# A nanobody against a Chryseobacterium DUF2846 protein

The target was a DUF2846 domain-containing protein from Chryseobacterium.

Target sequence: MKIVKFIKGFFLGSFALMMSSCALKSIPSDYNTVKLDVVNTESLGNGTVLVYNGAGILHSADNTARLNVWVDGKSLGQIKAREYLIVDLNKGDHEFKILHIDMVNMRSTHQINVNENTKVIRLEPTITSNKATVTNILPDNFDKYRYRIEQNK

Starting nanobody, numbered sequentially: QVQLVESGGGLVQPGGSLRLSCAASGFTSSIIEVAWFRQAPGKEREGVSWLLTIDDYTTYVDSVKDRFTISRHNANNTVYLQMNMLKPEDTAIYYCAALGLDGNWGGRNKFDYWGQGTQVTVSS

This is the structural model for those sequences.
Amino acid sequence: MKIVKFIKGFFLGSFALMMSSCALKSIPSDYNTVKLDVVNTESLGNGTVLVYNGAGILHSADNTARLNVWVDGKSLGQIKAREYLIVDLNKGDHEFKILHIDMVNMRSTHQINVNENTKVIRLEPTITSNKATVTNILPDNFDKYRYRIEQNK
Amino acid sequence: QVQLVESGGGLVQPGGSLRLSCAASGFTSSIIEVAWFRQAPGKEREGVSWLLTIDDYTTYVDSVKDRFTISRHNANNTVYLQMNMLKPEDTAIYYCAALGLDGNWGGRNKFDYWGQGTQVTVSS
Repeated sequence: MKIVKFIKGFFLGSFALMMSSCALKSIPSDYNTVKLDVVNTESLGNGTVLVYNGAGILHSADNTARLNVWVDGKSLGQIKAREYLIVDLNKGDHEFKILHIDMVNMRSTHQINVNENTKVIRLEPTITSNKATVTNILPDNFDKYRYRIEQNK
Repeated sequence: QVQLVESGGGLVQPGGSLRLSCAASGFTSSIIEVAWFRQAPGKEREGVSWLLTIDDYTTYVDSVKDRFTISRHNANNTVYLQMNMLKPEDTAIYYCAALGLDGNWGGRNKFDYWGQGTQVTVSS
């Protein structure tokens, strides 16, 4: 990050590029969120699915960990690192589309099957793309995760 | 049904400028990203610039950075590539590409819709 100090001719250009690397703009959610009194694997399932952003240490910076997510063409909204939400999904195959910004736009499509036992889906940015995994277990240190702030249109 | 139509190509001297336009029509879902690609004779098609439509976030390959600017105008559904300080090595067919929300998302070179291309020739 200090390379720009050594190239005066490039400093303004490099600085402008760094300024244009602002955090991924959020999208409003088109899904109704489900509010549960207690969130655990017993309260999930049968179409009630917890979706979370499990961004790892390589994407700990907030700007590169934000995920804009669409399910079946419908906006699920933005999920920040260590955020989660709970939604109802019909049984069957669902298409998750995920976007995050690092040096370039990282966009991907994932097919996720939802059945009676589908409880937890982990999303995460990776170095070259995104990852979506049905785990059906809550992440370690779930008490440090936050329910996503509503992103009403 | 989806159509991308490029225009604005032509013959220009080194150091000159051109502005390419890409008129988009027929989309039934939101366009997520637009891009310009180019293909020189005997070479693979390569990406040049990308625009993410959510906030007009732009990226460029190093060889055109600070010379080319991608932009769009929502009122006429058009994407532009302003090309300044043109060099002979910029000679190519330039293609507009678009990815919709309903497209098959992949890496930065994966696009579902392509224009027919417009020729840019930089020659003295």

All structures and binding outcomes here were predicted by computation, and none came from an assay.

## CDR3 and the target's strands

Round 1 introduced D102E+G103L+G107P, and the binder was predicted to bind far less tightly. Binder positions 102 and 103 engaged target Lys97 much as before. Binder Pro107 lost glycine's backbone hydrogen bond to target Arg107, although binder Arg108 gained one. Proline may have constrained the loop, but the three mutations were not separated.

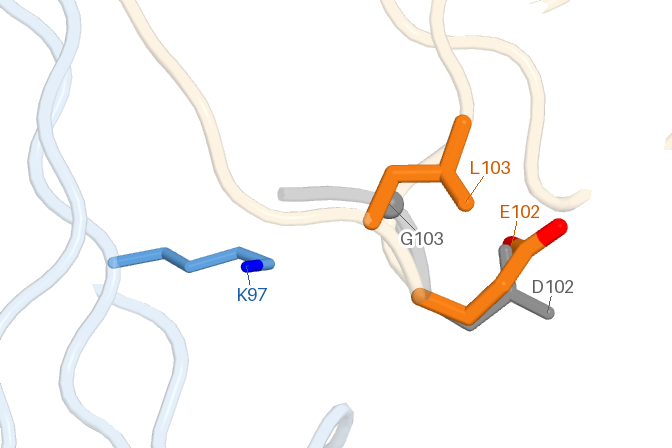
G103L and D102E beside target Lys97, with old side chains gray, new ones orange and target residues blue. These views use one predicted model apiece and draw its polar contacts as dashes; the description keeps to bonds found in a majority of the models.

## CDR2 and the target loop around Lys25

Round 2, D55Q, was a predicted improvement on the starting design. The binder's aspartate had only rested against target Lys25. Glutamine, longer and able to donate hydrogen bonds, bonded to the backbone of target Ala23 and Lys25 and packed against Leu24 and Lys25. That reach probably explained the gain, and this variant became the incumbent.

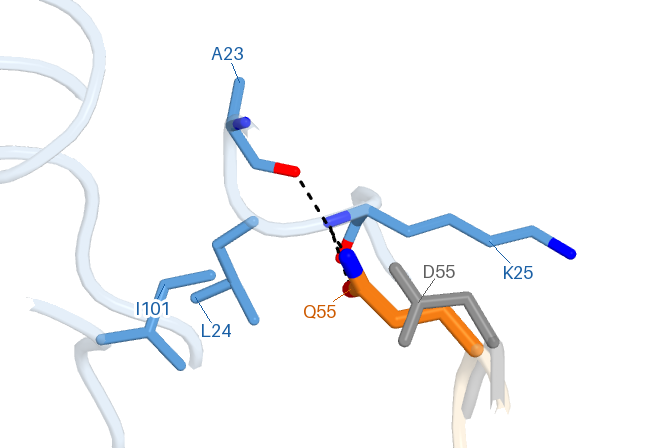
D55Q with target Ala23, Leu24, Lys25 and Ile101.

## The target face from Trp70 to Thr109

In round 3, W105Y+G106Q+K110N ranked far below the incumbent for predicted binding. Binder Trp105 had spread across target Trp70, Lys97, Ile98, Arg107 and Ser108, whereas tyrosine reached only Trp70 and Lys97. Binder position 106 switched its hydrogen bonding from target Arg107 to Thr109, and position 110 kept its backbone bond. The reduced packing may have contributed.

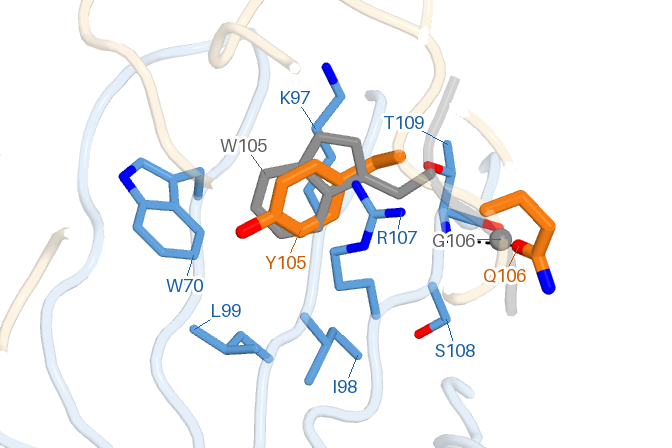
W105Y and G106Q near target Trp70, Lys97, Arg107 and Thr109.

With T59I+L101M+F111Y in round 4, the modelled complex seemed more loosely bound. Binder Ile59 gained packing against target Val104, while binder Tyr111 remained peripheral. Binder Met101 stayed on target Trp70 but lost the backbone bond to Lys97. Contacts also disappeared at binder Leu52, Gln55 and Gly107, suggesting that scattered losses outweighed a local gain.

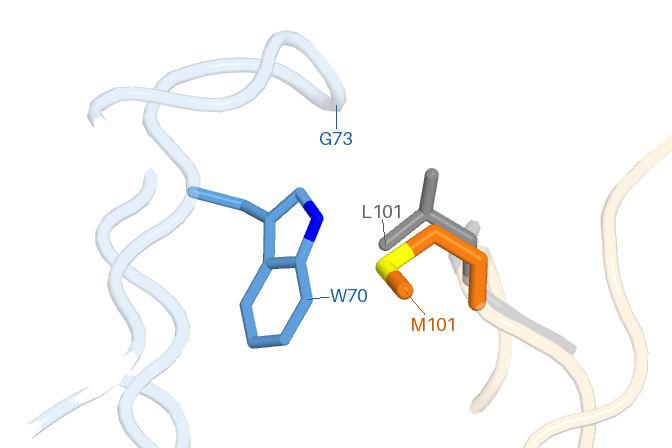
L101M beside target Trp70 and Gly73.

In round 5, L52W+G106Y+F111D was predicted to make a far looser binder. No reliable pose emerged, so the new contacts were unknown. Binder Leu52 had sat among target Leu99, Ile101 and Asn105, where tryptophan may have been too bulky, though either other mutation could have mattered.

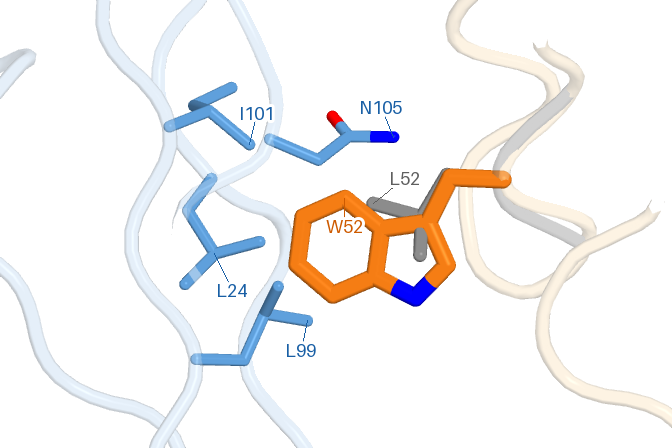
L52W laid onto the incumbent's pose, with target Leu24, Leu99, Ile101 and Asn105.

The complex bearing L52R+W105T+G107Q, in round 6, was expected to be much looser than the incumbent's. This binder could not be placed with confidence either. It had exchanged two hydrophobic packing residues for charged or polar ones and lost a flexible glycine that bonded to target Arg107.

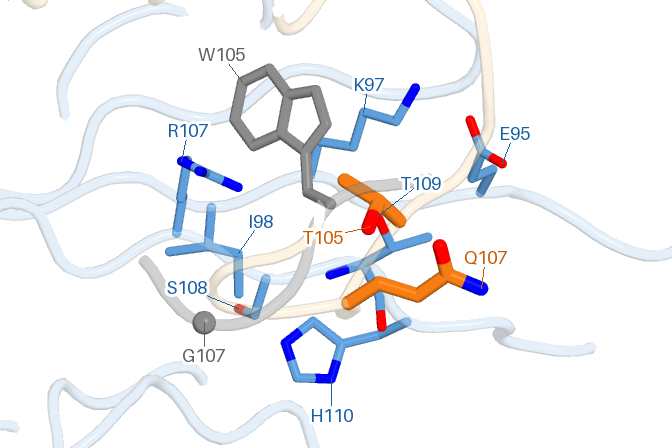
W105T and G107Q laid onto the incumbent's pose, near target Lys97, Arg107 and Thr109.

With W105Y alone, in round 7, the binder was predicted to bind far less tightly. Tyrosine preserved most of tryptophan's contacts but missed target Ile98, and binder Gly106 lost its backbone bond to target Arg107. In this arrangement of CDR3, the smaller ring apparently supported the loop less well, although the contact changes were modest for so large a drop.

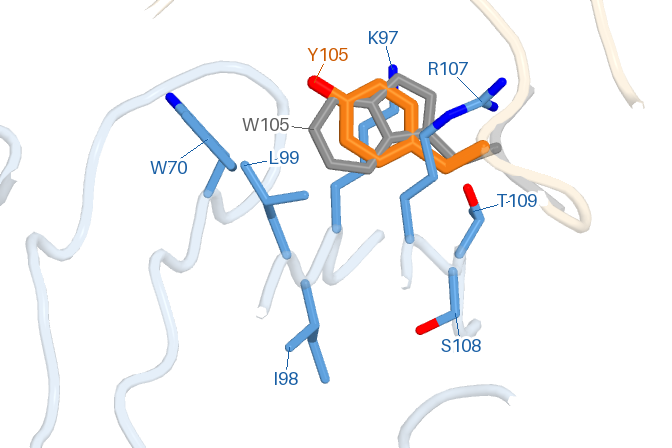
W105Y among target Trp70, Lys97, Ile98, Arg107 and Ser108.

Round 8, L101D+G106Q+K110E, was a predicted regression from the incumbent. Binder Asp101 kept the backbone bond to target Lys97 but gave up leucine's packing against Trp70. Binder Gln106 only grazed target Arg107, while binder Glu110 retained its backbone bond there. Adding acids near these basic target residues produced no new salt bridge.

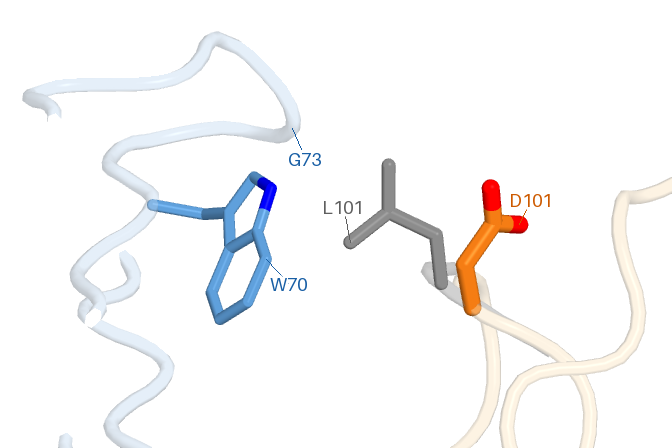
L101D beside target Trp70 and Gly73.

In round 9, G103A ranked below the incumbent for predicted binding. The backbone bond to target Lys97 survived, so the contacts did not explain the result. Glycine may have allowed a loop shape that even a methyl group disfavored.

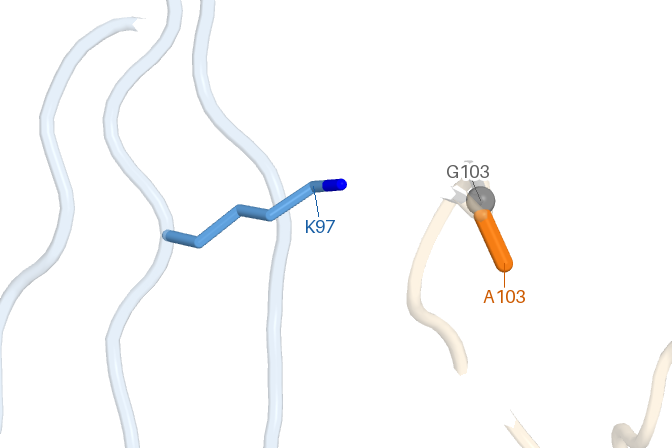
G103A beside target Lys97.

With L52A in round 10, the modelled complex seemed far more loosely bound. Alanine lost leucine's packing against target Leu99 and Ile101 and scarcely reached Asn105. Binder Gln55 also lost its bonds to the target backbone, suggesting that Leu52 both covered a hydrophobic patch and positioned CDR2.

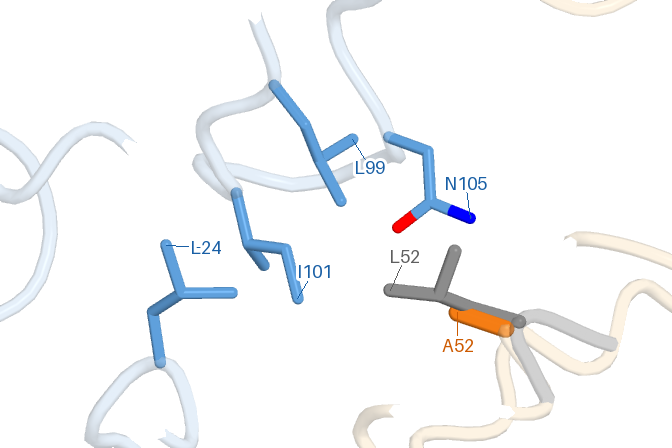
L52A with target Leu24, Leu99, Ile101 and Asn105.

In round 11, L99W+L101T+W105E was predicted to make a tighter binder, which became the incumbent, with D55Q retained. Binder Leu99 had packed only against target Arg107, whereas tryptophan also covered target Lys97 and Leu99. Binder Thr101 lay against target Trp70 and Gly73 but lacked the old backbone bond to Lys97. Binder Glu105 surrendered tryptophan's packing, keeping only the backbone bond to target Thr109.

The pose shifted as well. Binder Ile32 met target Trp70, and binder Gly100 and Gly107 gained backbone bonds to target Lys97 and Arg107, respectively, while binder Gly106, Arg108 and Lys110 lost contacts. The new tryptophan may have taken over part of the old one's role, but no single mutation could be credited from this round.

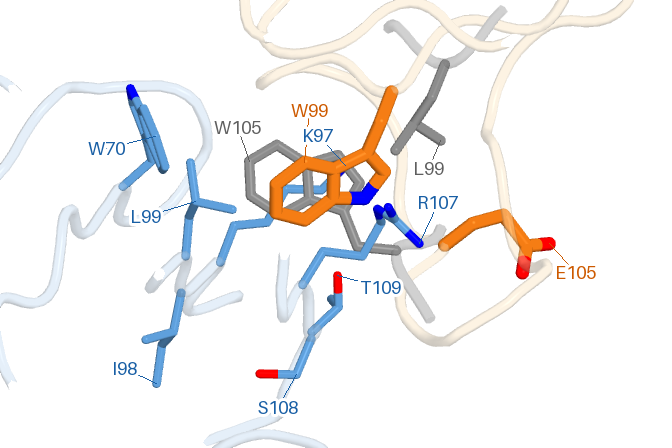
W105E and L99W with target Trp70, Lys97, Leu99, Arg107 and Thr109.

## The base of CDR3

The complex bearing F111N, in round 12, was expected to be looser than the new incumbent's. Binder Phe111 had come to lie against target Arg107, and asparagine replaced that packing with a hydrogen bond. Binder Tyr57, Thr59 and Arg108 gained contacts, while Ile54 lost target Ile27. An aromatic ring plausibly suited the arginine better than a small amide did.

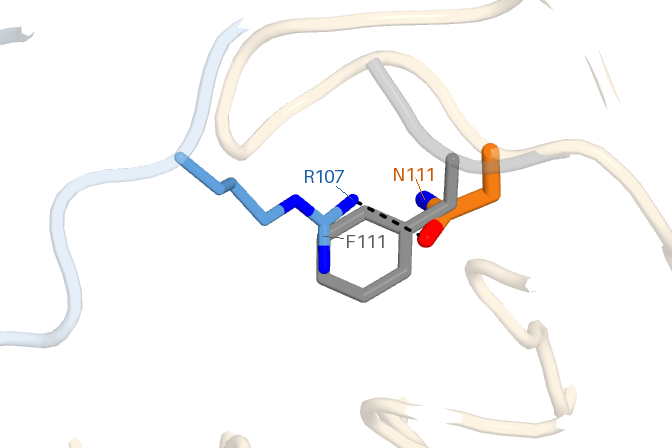
F111N beside target Arg107.

With D112Q in round 13, the binder was predicted to bind far less tightly. The salt bridge to target Lys97 became a plain hydrogen bond, and binder Ile54, Glu105 and Gly107 lost contacts. The charge pair probably helped to anchor the whole pose.

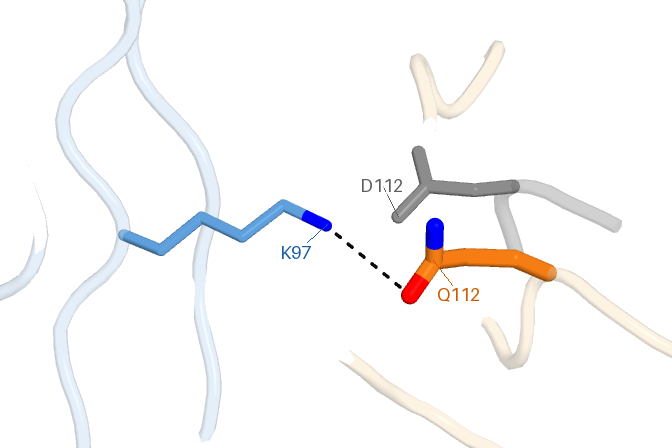
D112Q beside target Lys97.

## Contacts across the three CDRs

Round 14, Y57W, was a predicted step back from the incumbent. Binder Tyr57 had packed against target Ile101 and Asn105 and bonded to the backbone of Asp102. Tryptophan kept only the Ile101 contact, suggesting that tyrosine's hydroxyl and shape mattered more than extra ring area.

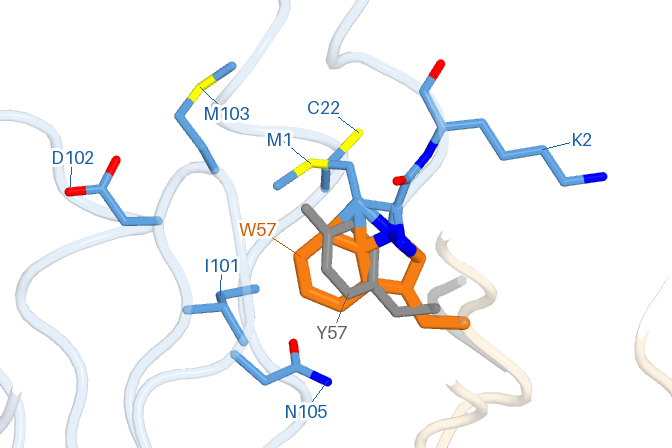
Y57W near target Ile101, Asp102, Met103 and Asn105.

In round 15, L52Y+G100N+D112R ranked far lower for predicted binding and gave no dependable pose. Arginine put a positive charge where the binder had paired with target Lys97, so repulsion was one plausible cause. Crowding at binder positions 52 and 100 was another.

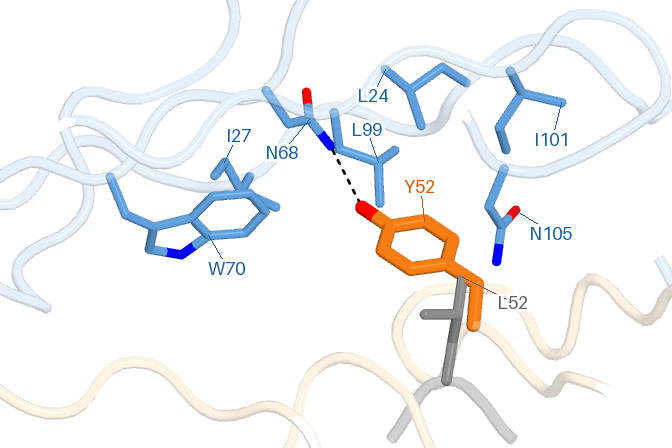
L52Y with target Leu24, Ile27, Trp70, Leu99, Ile101 and Asn105.

With E33T+I54L+G107E in round 16, the modelled complex seemed much more loosely bound, and its geometry was uncertain. Binder Glu33 had formed a salt bridge with target Arg107, which threonine could not reproduce. The other mutations altered binder residues that had met target Lys25, Ile27 and Arg107, so the cause remained unresolved.

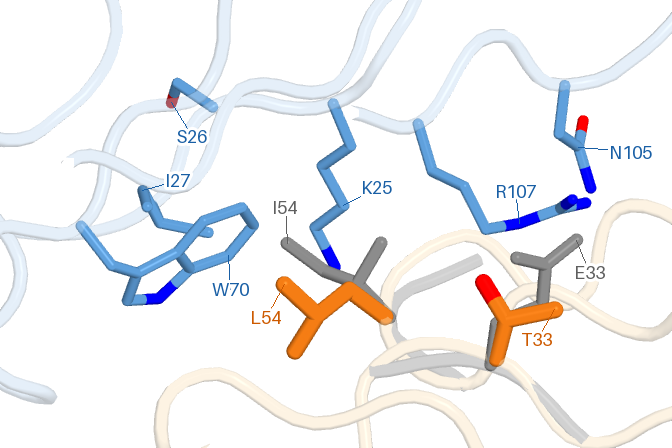
I54L and E33T laid onto the incumbent's pose, with target Lys25, Ile27, Asn105 and Arg107.

In round 17, G100W+G103Q+F111Q was predicted to make a far looser binder, again without a trustworthy pose. Both binder glycines had offered their backbones to target Lys97, and large side chains may have obstructed that approach. The ring against target Arg107 was gone too.

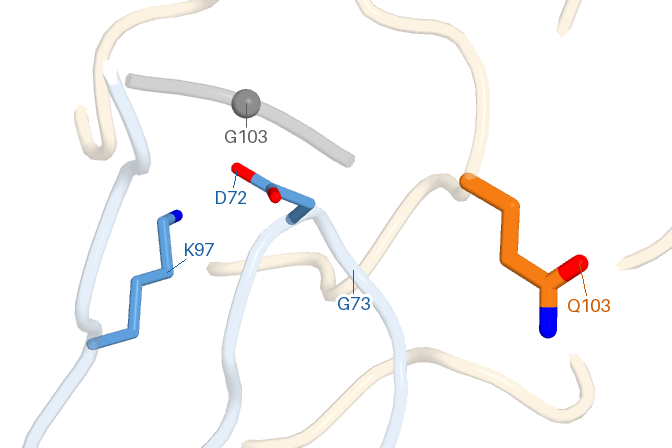
G103Q laid onto the incumbent's pose, with target Asp72, Gly73 and Lys97.

The complex bearing the reversion T101L, in round 18, was expected to be looser than the incumbent's. Leucine touched target Trp70 but not Gly73. Although other contacts formed, binder Gly100 lost its bond to target Lys97, and binder Phe111 no longer packed against target Arg107. The smaller threonine apparently fitted this version of CDR3 better.

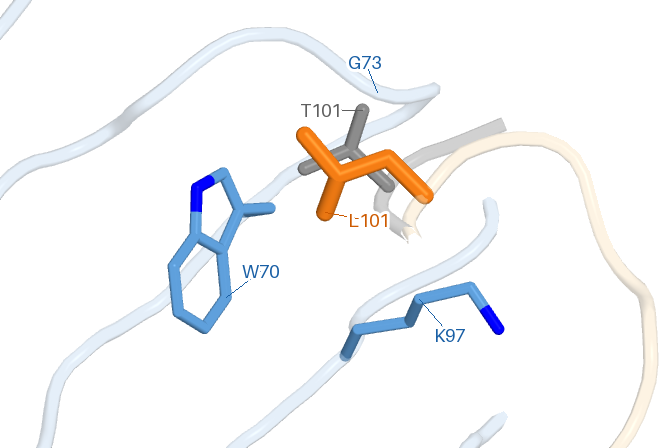
T101L with target Trp70, Gly73 and Lys97.

## The whole interface

The best design came from round 11 and carried D55Q+L99W+L101T+W105E. It ranked far above the starting nanobody for predicted binding, with a confidently modelled interface.

Final sequence: QVQLVESGGGLVQPGGSLRLSCAASGFTSSIIEVAWFRQAPGKEREGVSWLLTIQDYTTYVDSVKDRFTISRHNANNTVYLQMNMLKPEDTAIYYCAAWGTDGNEGGRNKFDYWGQGTQVTVSS

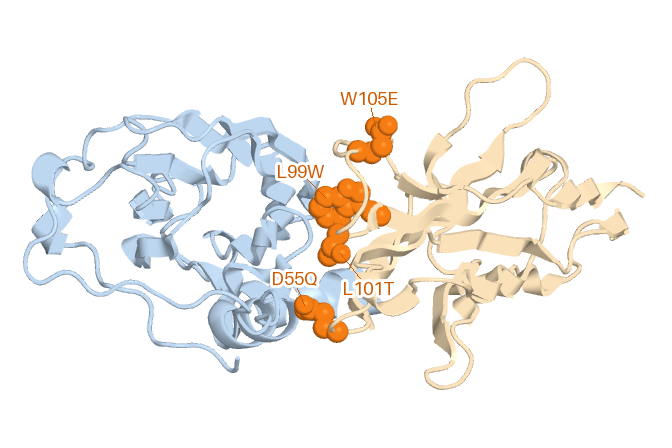
The final complex, with the target pale blue, the binder pale orange and side chains that differ from the start as orange spheres.

The predictions favored a binder that surrounded target Lys97 and Arg107 with acids, aromatic rings and backbone hydrogen bonds. Binder Asp112 and Glu33 supplied the acids, Trp99 and Phe111 the rings, and Gly100, Gly103 and Gly107 much of the backbone. Of these, only Asp112, Phe111 and Gly103 were tested singly. Elsewhere in the binder, the predictions favored a compact threonine at 101, a medium-sized hydrophobic leucine at 52, and a glutamine at 55 and tyrosine at 57 that could hydrogen-bond to the target's backbone.

They disfavored neutralizing binder Asp112, shrinking Leu52, enlarging Tyr57, removing the ring of Phe111 or adding a side chain at Gly103. Replacing binder Trp105 was favorable only alongside L99W+L101T, which suggested that CDR3 needed a tryptophan against the target's strands but could supply it from more than one position.